Student: The target is a BMC domain-containing protein from Chloroflexota: MKGEQIMARTVGIIESRSLVDLMEATDRASKSADVRFVRYERIGEGRVATVMEGDIANLQIALEAARNGHHENGISTRLLTNVDPGLLGVFGLPGGKPWRW

The starting nanobody, numbered sequentially along its chain, is: QVQLQESGGGLVQAGGSLRLSCAASGSISSFDVLGWYRQAPGKLRELVAAIVSDGRTRYADSVKGRFTISRDNAKNTVYLQMNSLKAEDTAVYYCNAWREVGREFEPYWGQGTQVTVSS

Backbone model:
């Protein structure tokens, strides 16, 4: 059905086995394009991830920047389209105000 | 509930040194990572340094070799030693911490301390 109130989201995912490496990669991504940090999360098996949102073009630039650090330590990225808005922010950052990276 | 408070900022001449402190109102050993960010006027907040619970550190390229992050769990304090300061280091410096809650990491931020480097 045409859902006038349903808007698909595009999400970028950055993954690492190291939280500090993830933070470094996320900083590069945030500097490279107009994308919004949503959260860090643990994704199992000792891996952690950054969730970001933005338009597809900006996310592609940001995810490329995340992969292009000088460390060869297993930064991987994924682009997810058509994400249900309920999956993005229901468990977002505490504190209420928009976060600026 | 844990609160972070920075201190040690101020005015310093280029080439000088400052040591920033971040006092926590509770145990810092409960955080997965502690760090420092900075924000200059008109710019985005950027990572400066981070230290994880196992002692590993990471630094922004612009500060490597000049800045050192450390922590003292007994005093619940995180430090940033800043040497060979340059004008481009002028910014508000924020102490930051992340703690895993459920499957997400919760952020904690200080209110910031101004560092101004003059010629």
């Amino acid at each position: 059905m045409k859902g006038e109130q349903i808007m698909a989201r595009t999400v970028g995912i950055i993954e690492s086995r190291s939280l500090v490496d993830l933070m470094e990669a996320t900083d590069r991504a945030s500097k490279s394009a107009d994308v919004r940090f949503v959260r860090y999360e643990r994704i199992g098996e000792g891996r952690v991830a950054t969730v970001m949102e933005g338009d597809i073009a900006n996310l592609q630039i940001a995810l490329e920047a995340a992969r292009n650090g000088h460390h060869e330590n297993g930064i991987s990225t994924r682009l997810l389209t058509n994400v249900d808005p309920g999956l993005l922010g229901v468990f977002g950052l505490p504190g209420g105000k928009p976060w600026r990276w | 509930q844990v609160q972070l408070q920075e201190s040690g900022g101020g005015l310093v001449q280029a080439g000088g040194s400052l040591r920033l402190s971040c006092a926590a109102s509770g145990s810092i050993s409960s955080f997965d990572v502690l760090g420092w960010y900075r924000q200059a006027p008109g710019k985005l907040r950027e990572l400066v340094a981070a230290i994880v619970s196992d002692g590993r550190t990471r630094y922004a390229d612009s500060v490597k070799g000049r800045f050192t992050i450390s922590r003292d769990n007994a005093k619940n304090t995180v430090y940033l030693q800043m040497n060979s300061l340059k004008a481009e280091d002028t910014a508000v410096y924020y102490c930051n911490a992340w703690r895993e809650v459920g499957r997400e990491f919760e952020p904690y931020w200080g209110q910031g301390t101004q560092v101004t480097v003059s010629s």

Tutor: Every structure and binding outcome here is predicted by computation rather than measured.

Student: The first mutant is V33A+R58A+W98L. The binder's V33 in CDR1 contacts target L19 and M23, R58 in CDR2 meets V20 and forms a salt bridge with D21, and W98 in CDR3 lies against F37 and Y40. Would it lose grip?

Tutor: No, its predicted grip tightens, and it becomes the parent sequence. A33 only grazes its partners, A58 keeps V20 without the salt bridge, and L98 touches target M23, Y40 and W99. Smaller side chains may let the binder settle against the target's helix, though no edit can be credited alone.

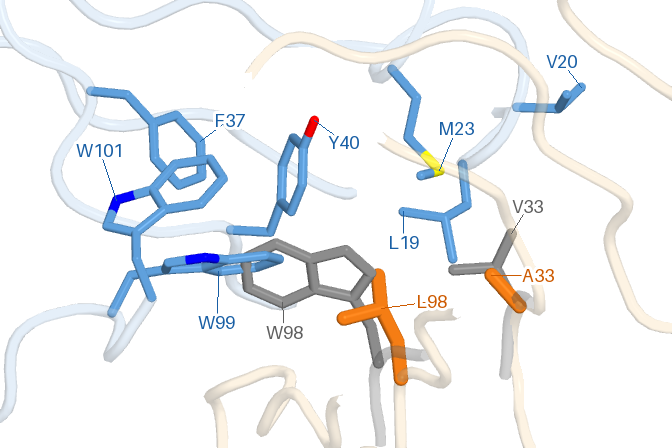
W98L and V33A near target L19, M23, F37 and Y40, with old side chains gray, new ones orange and target residues blue. Each close-up shows one of several predicted models, with close polar atoms joined by dashes; the text goes by what most predictions agree on, which may be fewer bonds.

Student: In CDR2, R56 hydrogen-bonds to target S18. Should I expect R56S to boost binding?

Tutor: No, expect essentially no change, so the parent stays. Serine loses the bond and just brushes target V20, which suggests that bond contributes little.

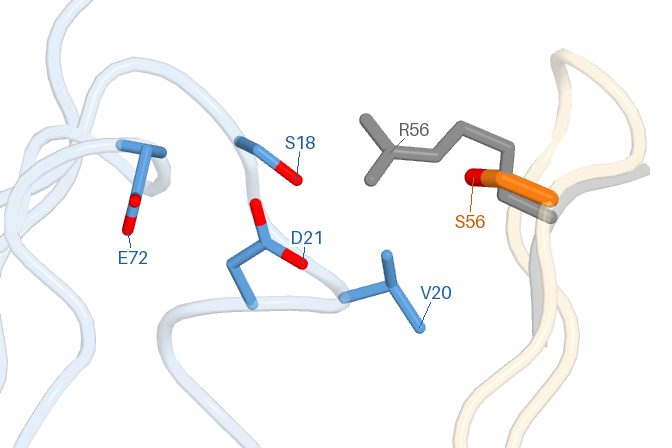
R56S near target S18, V20 and D21.

Student: The binder's V52 rests on target L19 and V20, L98 on M23, Y40 and W99, and P107 on W99. Which way does affinity move with V52Y+L98M+P107L?

Tutor: Sharply downward in the prediction, which finds no reliable way to dock this mutant. Tyrosine may crowd the helix, but there are no contacts to confirm that.

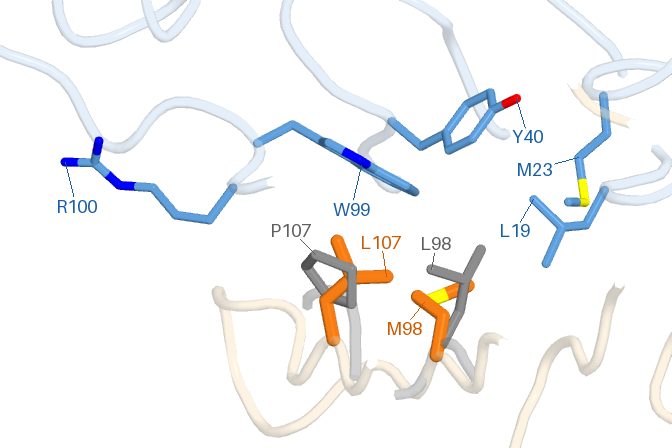
L98M and P107L laid onto the parent's pose, near target M23, Y40 and W99.

Student: The binder's A50 touches target M23, L98 sits among M23, Y40 and W99, and R103 pairs backbones with R42. How does A50S+L98H+R103E affect the thermodynamic favourability of binding?

Tutor: Computed favourability drops steeply, and no trustworthy complex emerges. Polar groups beside the target's greasy M23 could be costly, although the charge reversal may also matter.

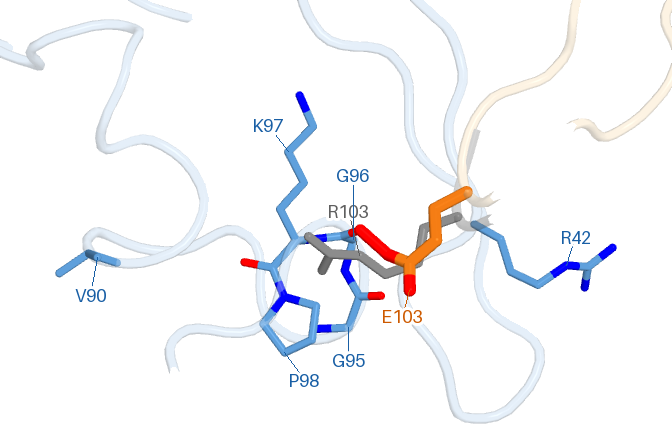
R103E near target R42 and K97.

Student: The binder's A58 contacts target V20. Would A58H loosen the grip?

Tutor: No, the modelled grip stays about the same, and alanine is kept. Histidine meets target E24 instead, while framework contacts with K31 and W101 lapse. This position seems to have some latitude.

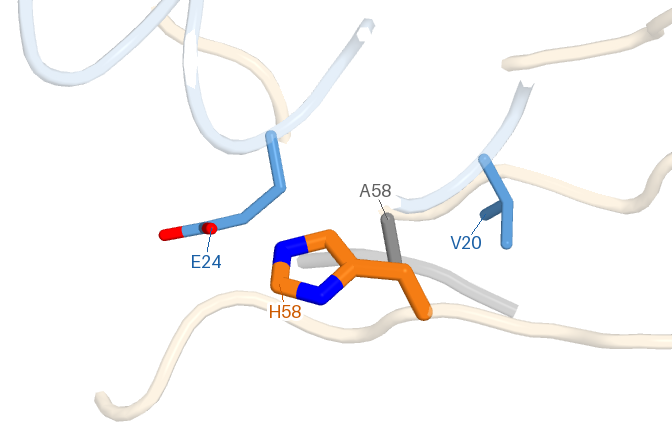
A58H near target V20 and E24.

Student: Back to L98, against target M23, Y40 and W99. Is L98I likely to boost binding?

Tutor: No, expect a decline. Isoleucine keeps only W99, and the binder's F105 loses target L19, despite a new backbone hydrogen bond from binder Y59 to target E24. Branching nearer the backbone probably fits this hollow less well, so shape matters alongside hydrophobicity.

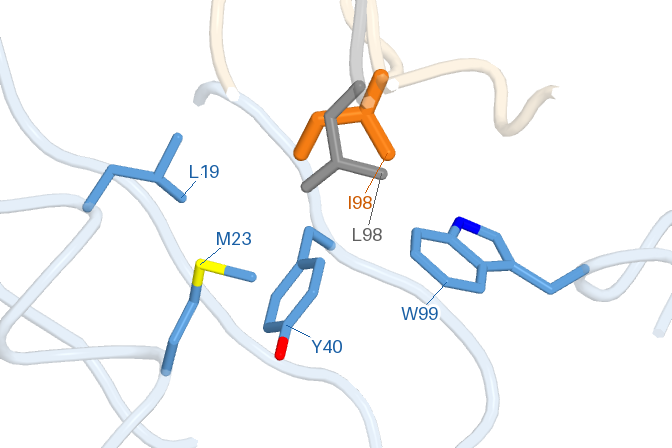
L98I near target L19, M23, Y40 and W99.

Student: The binder's A50 touches target M23, and N96 skims W99. F105 in CDR3 nestles among L19, Y40, E41, R42 and V48, with a backbone hydrogen bond to Y40. Where does A50W+N96W+F105E take affinity?

Tutor: Far downward, by prediction, with no dependable pose. Two bulky rings could obstruct docking, and glutamate would put a charge in a partly hydrophobic pocket. Their effects can't be separated here.

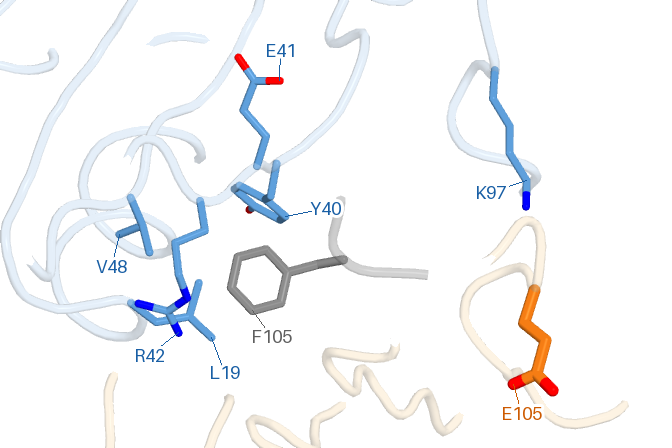
F105E laid onto the parent's pose, near target L19, Y40, R42 and V48.

Student: What does F105G alone, removing the ring from that pocket, do to the favourability of binding?

Tutor: It falls a long way in the model. Glycine makes no lasting contact and the binder shifts, with L98 leaving target M23 and E100 losing its salt bridge to target R42. The ring appears to anchor the whole loop.

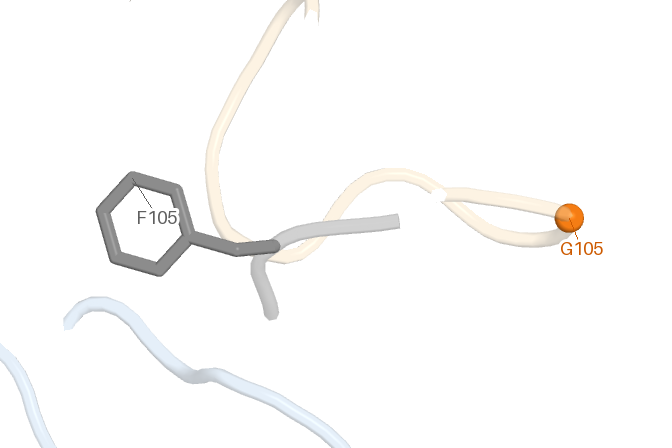
F105G with the parent laid onto the mutant's pose, and no target residue near enough to draw.

Student: In CDR3, E104 forms a salt bridge with target R39, and P107 touches target W99. Would E104Q+P107Q lose grip?

Tutor: No, the grip is predicted to tighten, and both edits join the parent sequence. Q104 still lies along R39 without the salt bridge, and Q107 reaches target Y40, though a few contacts elsewhere lapse. The new Y40 contact may help, but either edit could be responsible.

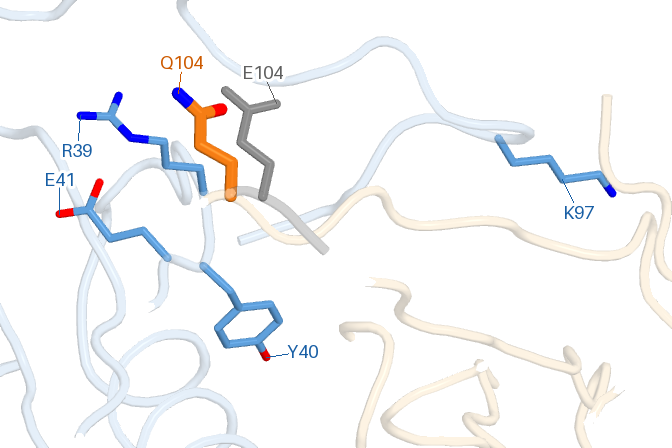
E104Q near target R39, Y40 and E41.

Student: The binder's T57 only brushes target V20, and N96 now brushes M23. Should I expect a boost from T57R+N96S?

Tutor: No, expect a large decline. R57 grazes V20 and E24, and S96 holds nothing steadily. Binder A33, L47 and L98 lose target L19, E24 and M23 respectively. Seating on the helix seems disturbed, though the edited residues' faint contacts don't explain why.

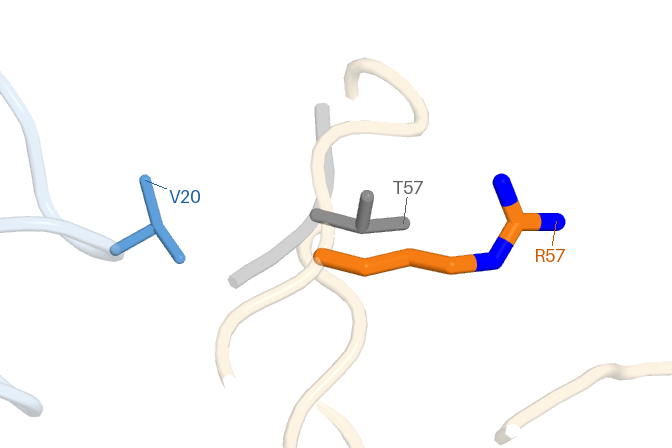
T57R near target V20.

Student: The binder's V52 touches target L19 and V20, A58 touches V20, and E100 forms a salt bridge with R42. Which direction does affinity take with V52W+A58K+E100Q?

Tutor: Predicted affinity plunges, and the binder finds no convincing placement. Bulk at 52 is again a suspect, but so is the loss of the charge facing R42.

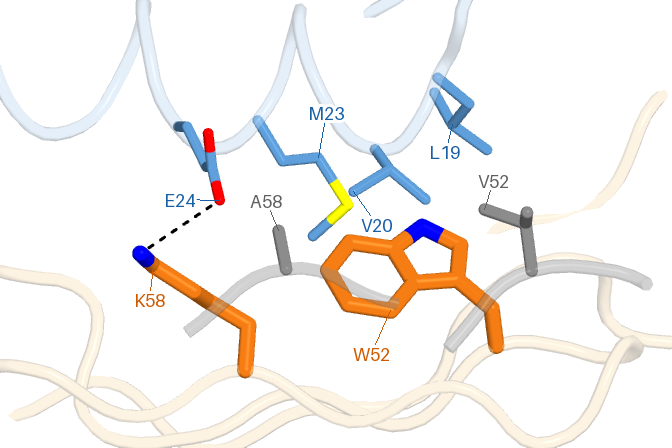
V52W and A58K near target L19, V20, M23 and E24.

Student: And V52S, replacing that same valine against target L19 and V20? How is favourability affected?

Tutor: It goes up in the prediction, so S52 enters the parent sequence. Serine hardly touches V20, and binder A33 loses target M23. However, binder Y37 gains M23, A50 gains V20, and framework D61 forms a salt bridge with target R28. A smaller residue probably lets its neighbours sit better on the helix.

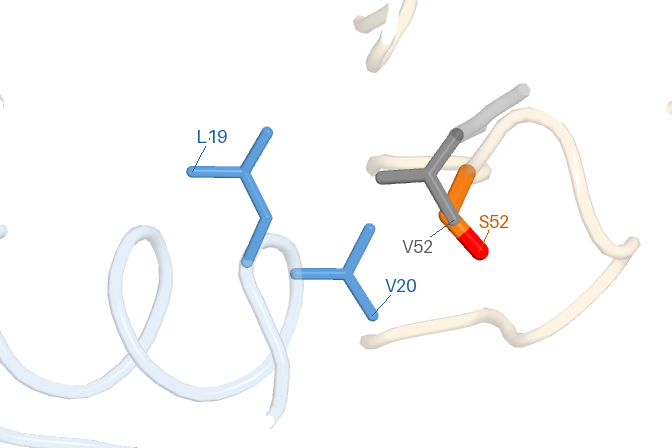
V52S near target L19 and V20.

Student: F105 still fills its pocket between target L19 and the strand residues around Y40. Would F105Q lose grip?

Tutor: Yes, the modelled grip loosens greatly. Glutamine touches Y40 and hydrogen-bonds to its backbone but misses the rest of the pocket. Binder Y37 and L98 leave target M23, and R103 loses its backbone pairing with R42. A new salt bridge from binder D32 to R42 apparently cannot replace the buried ring.

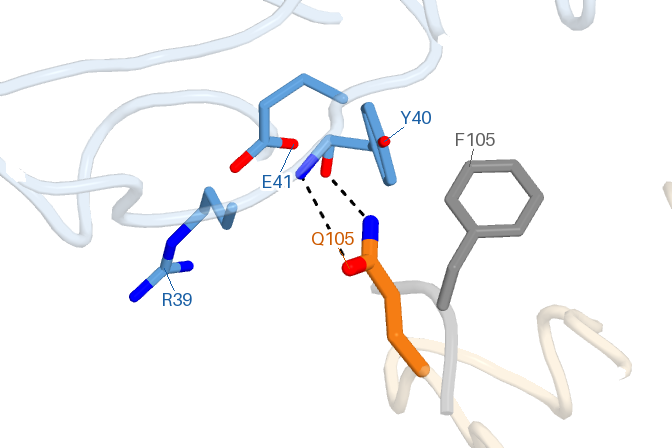
F105Q with the parent laid onto the mutant's pose, near target R39, Y40 and E41.

Student: L98 now contacts target L19, M23 and Y40. Should L98G boost binding?

Tutor: No, expect a severe decline, with no credible docked structure. Glycine probably leaves a cavity between the target's helix and strand and makes CDR3 floppier.

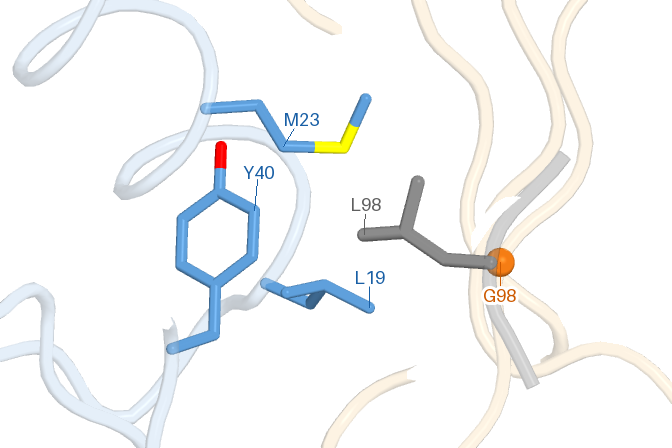
L98G near target L19, M23 and Y40.

Student: The binder's S52 skims target V20, A58 rests on V20, and R103 pairs backbones with R42. Which way does S52W+A58R+R103Y move affinity?

Tutor: Steeply downward, as computed. W52 covers target L19, V20 and M23, R58 forms salt bridges with D21 and E24, and Y103 keeps the backbone bond. Yet the binder shifts, and its A33 and Y37 lose L19 and M23 respectively. Tryptophan may wedge it out of position, which would fit the other mutants with large rings at 52, though none isolates that edit.

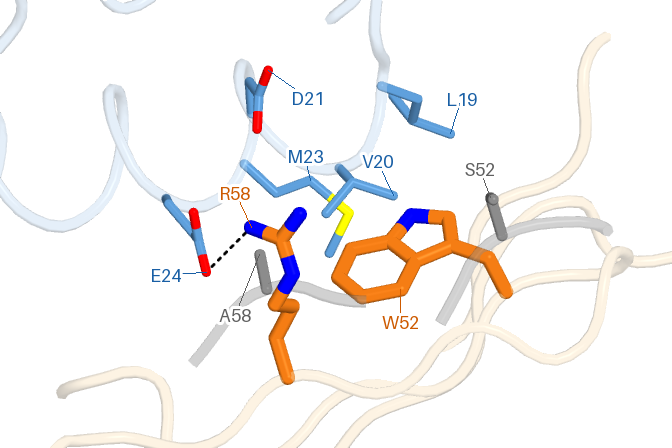
A58R and S52W near target L19, V20, D21, M23 and E24.

Student: The binder's Y59 grazes target E24, E100 bridges to R42, and F105 occupies its pocket. How does Y59F+E100T+F105H affect favourability?

Tutor: Predicted favourability goes down. F59 still grazes E24, but T100 scarcely reaches R42 and H105 only skims Y40. The lost salt bridge and vacated pocket could both contribute. Histidine's smaller, more polar ring doesn't seem to substitute for phenylalanine here.

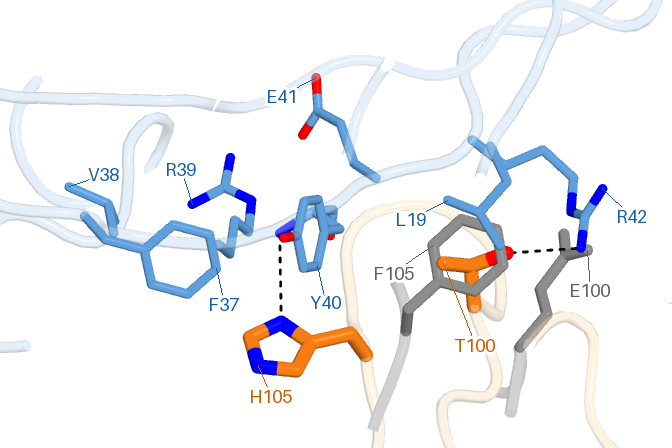
F105H and E100T near target L19, Y40 and R42.

Student: The binder's A58 touches target V20, R103 pairs backbones with R42, and Q104 lies along R39. Would A58W+R103Y+Q104W lose grip?

Tutor: Yes, its predicted grip loosens. W58 moves to target E24, Y103 retains the backbone bond, and W104 touches R39 and E41. Binder R56 gains bonds to target S18 and D21, but Y37 loses M23. The added bulk may unsettle the fit, although the contacts single out no cause.

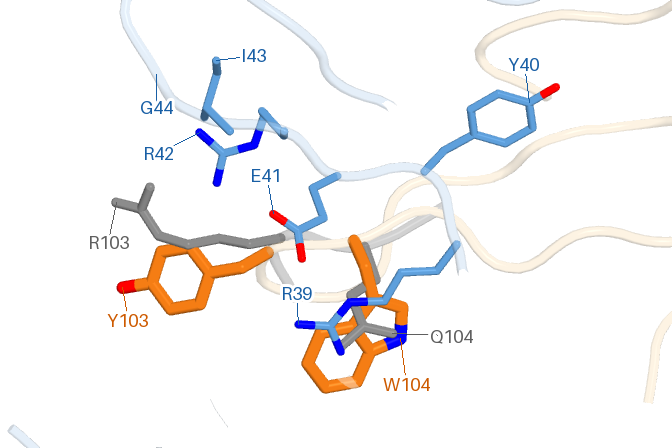
Q104W and R103Y near target R39, E41 and R42.

Student: Might F105R, putting a long side chain where the ring meets target L19, Y40 and V48, boost binding?

Tutor: No, expect a steep decline. Arginine finds no stable contact, binder Y37 loses target M23, and Q107 loses Y40, even as R56 gains a salt bridge to D21. A positive charge probably suits neither the hydrophobic pocket nor the target's R42 beside it.

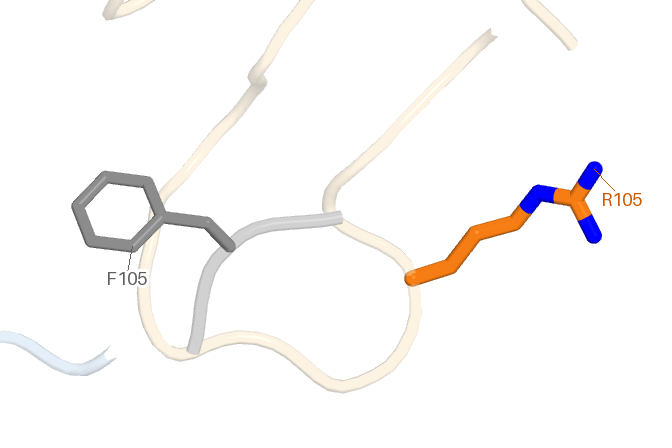
F105R with the parent laid onto the mutant's pose, and no target residue near enough to draw.

Student: The binder's R56 lightly touches target R17, S18, V20 and N73, N96 brushes M23, and Q104 rests on R39. Where does affinity go with R56A+N96I+Q104R?

Tutor: Essentially nowhere in the prediction, so the parent stays. A56 grazes V20, I96 has no consistent partner, and binder Y37 loses target M23. R104 hydrogen-bonds to the backbone of target V90 but sits near the like-charged R39, so gains and costs may cancel.

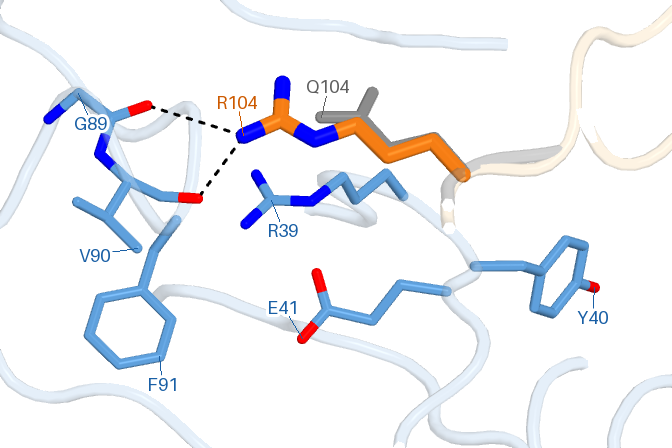
Q104R near target R39 and V90.

Student: Which design comes out best overall?

Tutor: The one carrying V33A+V52S+R58A+W98L+E104Q+P107Q, which has a confidently modelled interface and is predicted to bind far better than the start: QVQLQESGGGLVQAGGSLRLSCAASGSISSFDALGWYRQAPGKLRELVAAISSDGRTAYADSVKGRFTISRDNAKNTVYLQMNSLKAEDTAVYYCNALREVGRQFEQYWGQGTQVTVSS

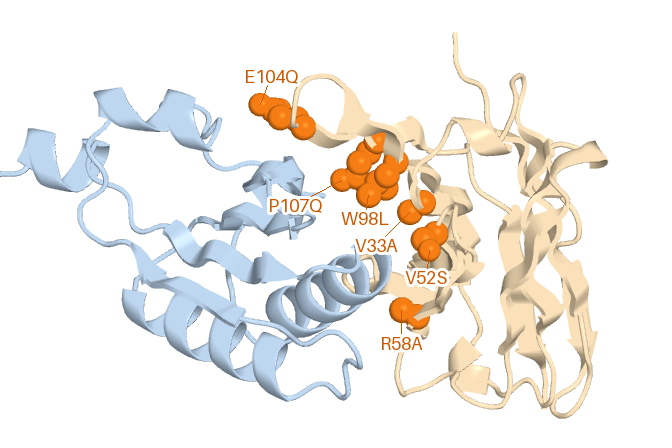
The final complex, with the target pale blue, the binder pale orange and side chains that differ from the start as orange spheres.

Student: So what does this target want from a binder?

Tutor: The predictions favor hydrophobic side chains that fit between its helix and strands. Phenylalanine at binder position 105 fills the pocket around target L19, Y40 and V48, and leucine at 98 spans L19, M23 and Y40. Along the strand, the best design keeps backbone hydrogen bonds from 103 and 105, a salt bridge from E100 to target R42, and glutamines at 104 and 107.

Facing the helix, they favor a small residue at 52, accompanied by alanines at 33, 50 and 58, with framework Y37 and L47 against target M23. Binder E46 and D61 add salt bridges to target K31 and R28, while position 56 looks tolerant.

They argue against glycine, polar or charged residues at 105, glycine or isoleucine at 98, and probably large rings at 52. Extra salt bridges at the rim do not appear to make up for a disturbed hydrophobic core.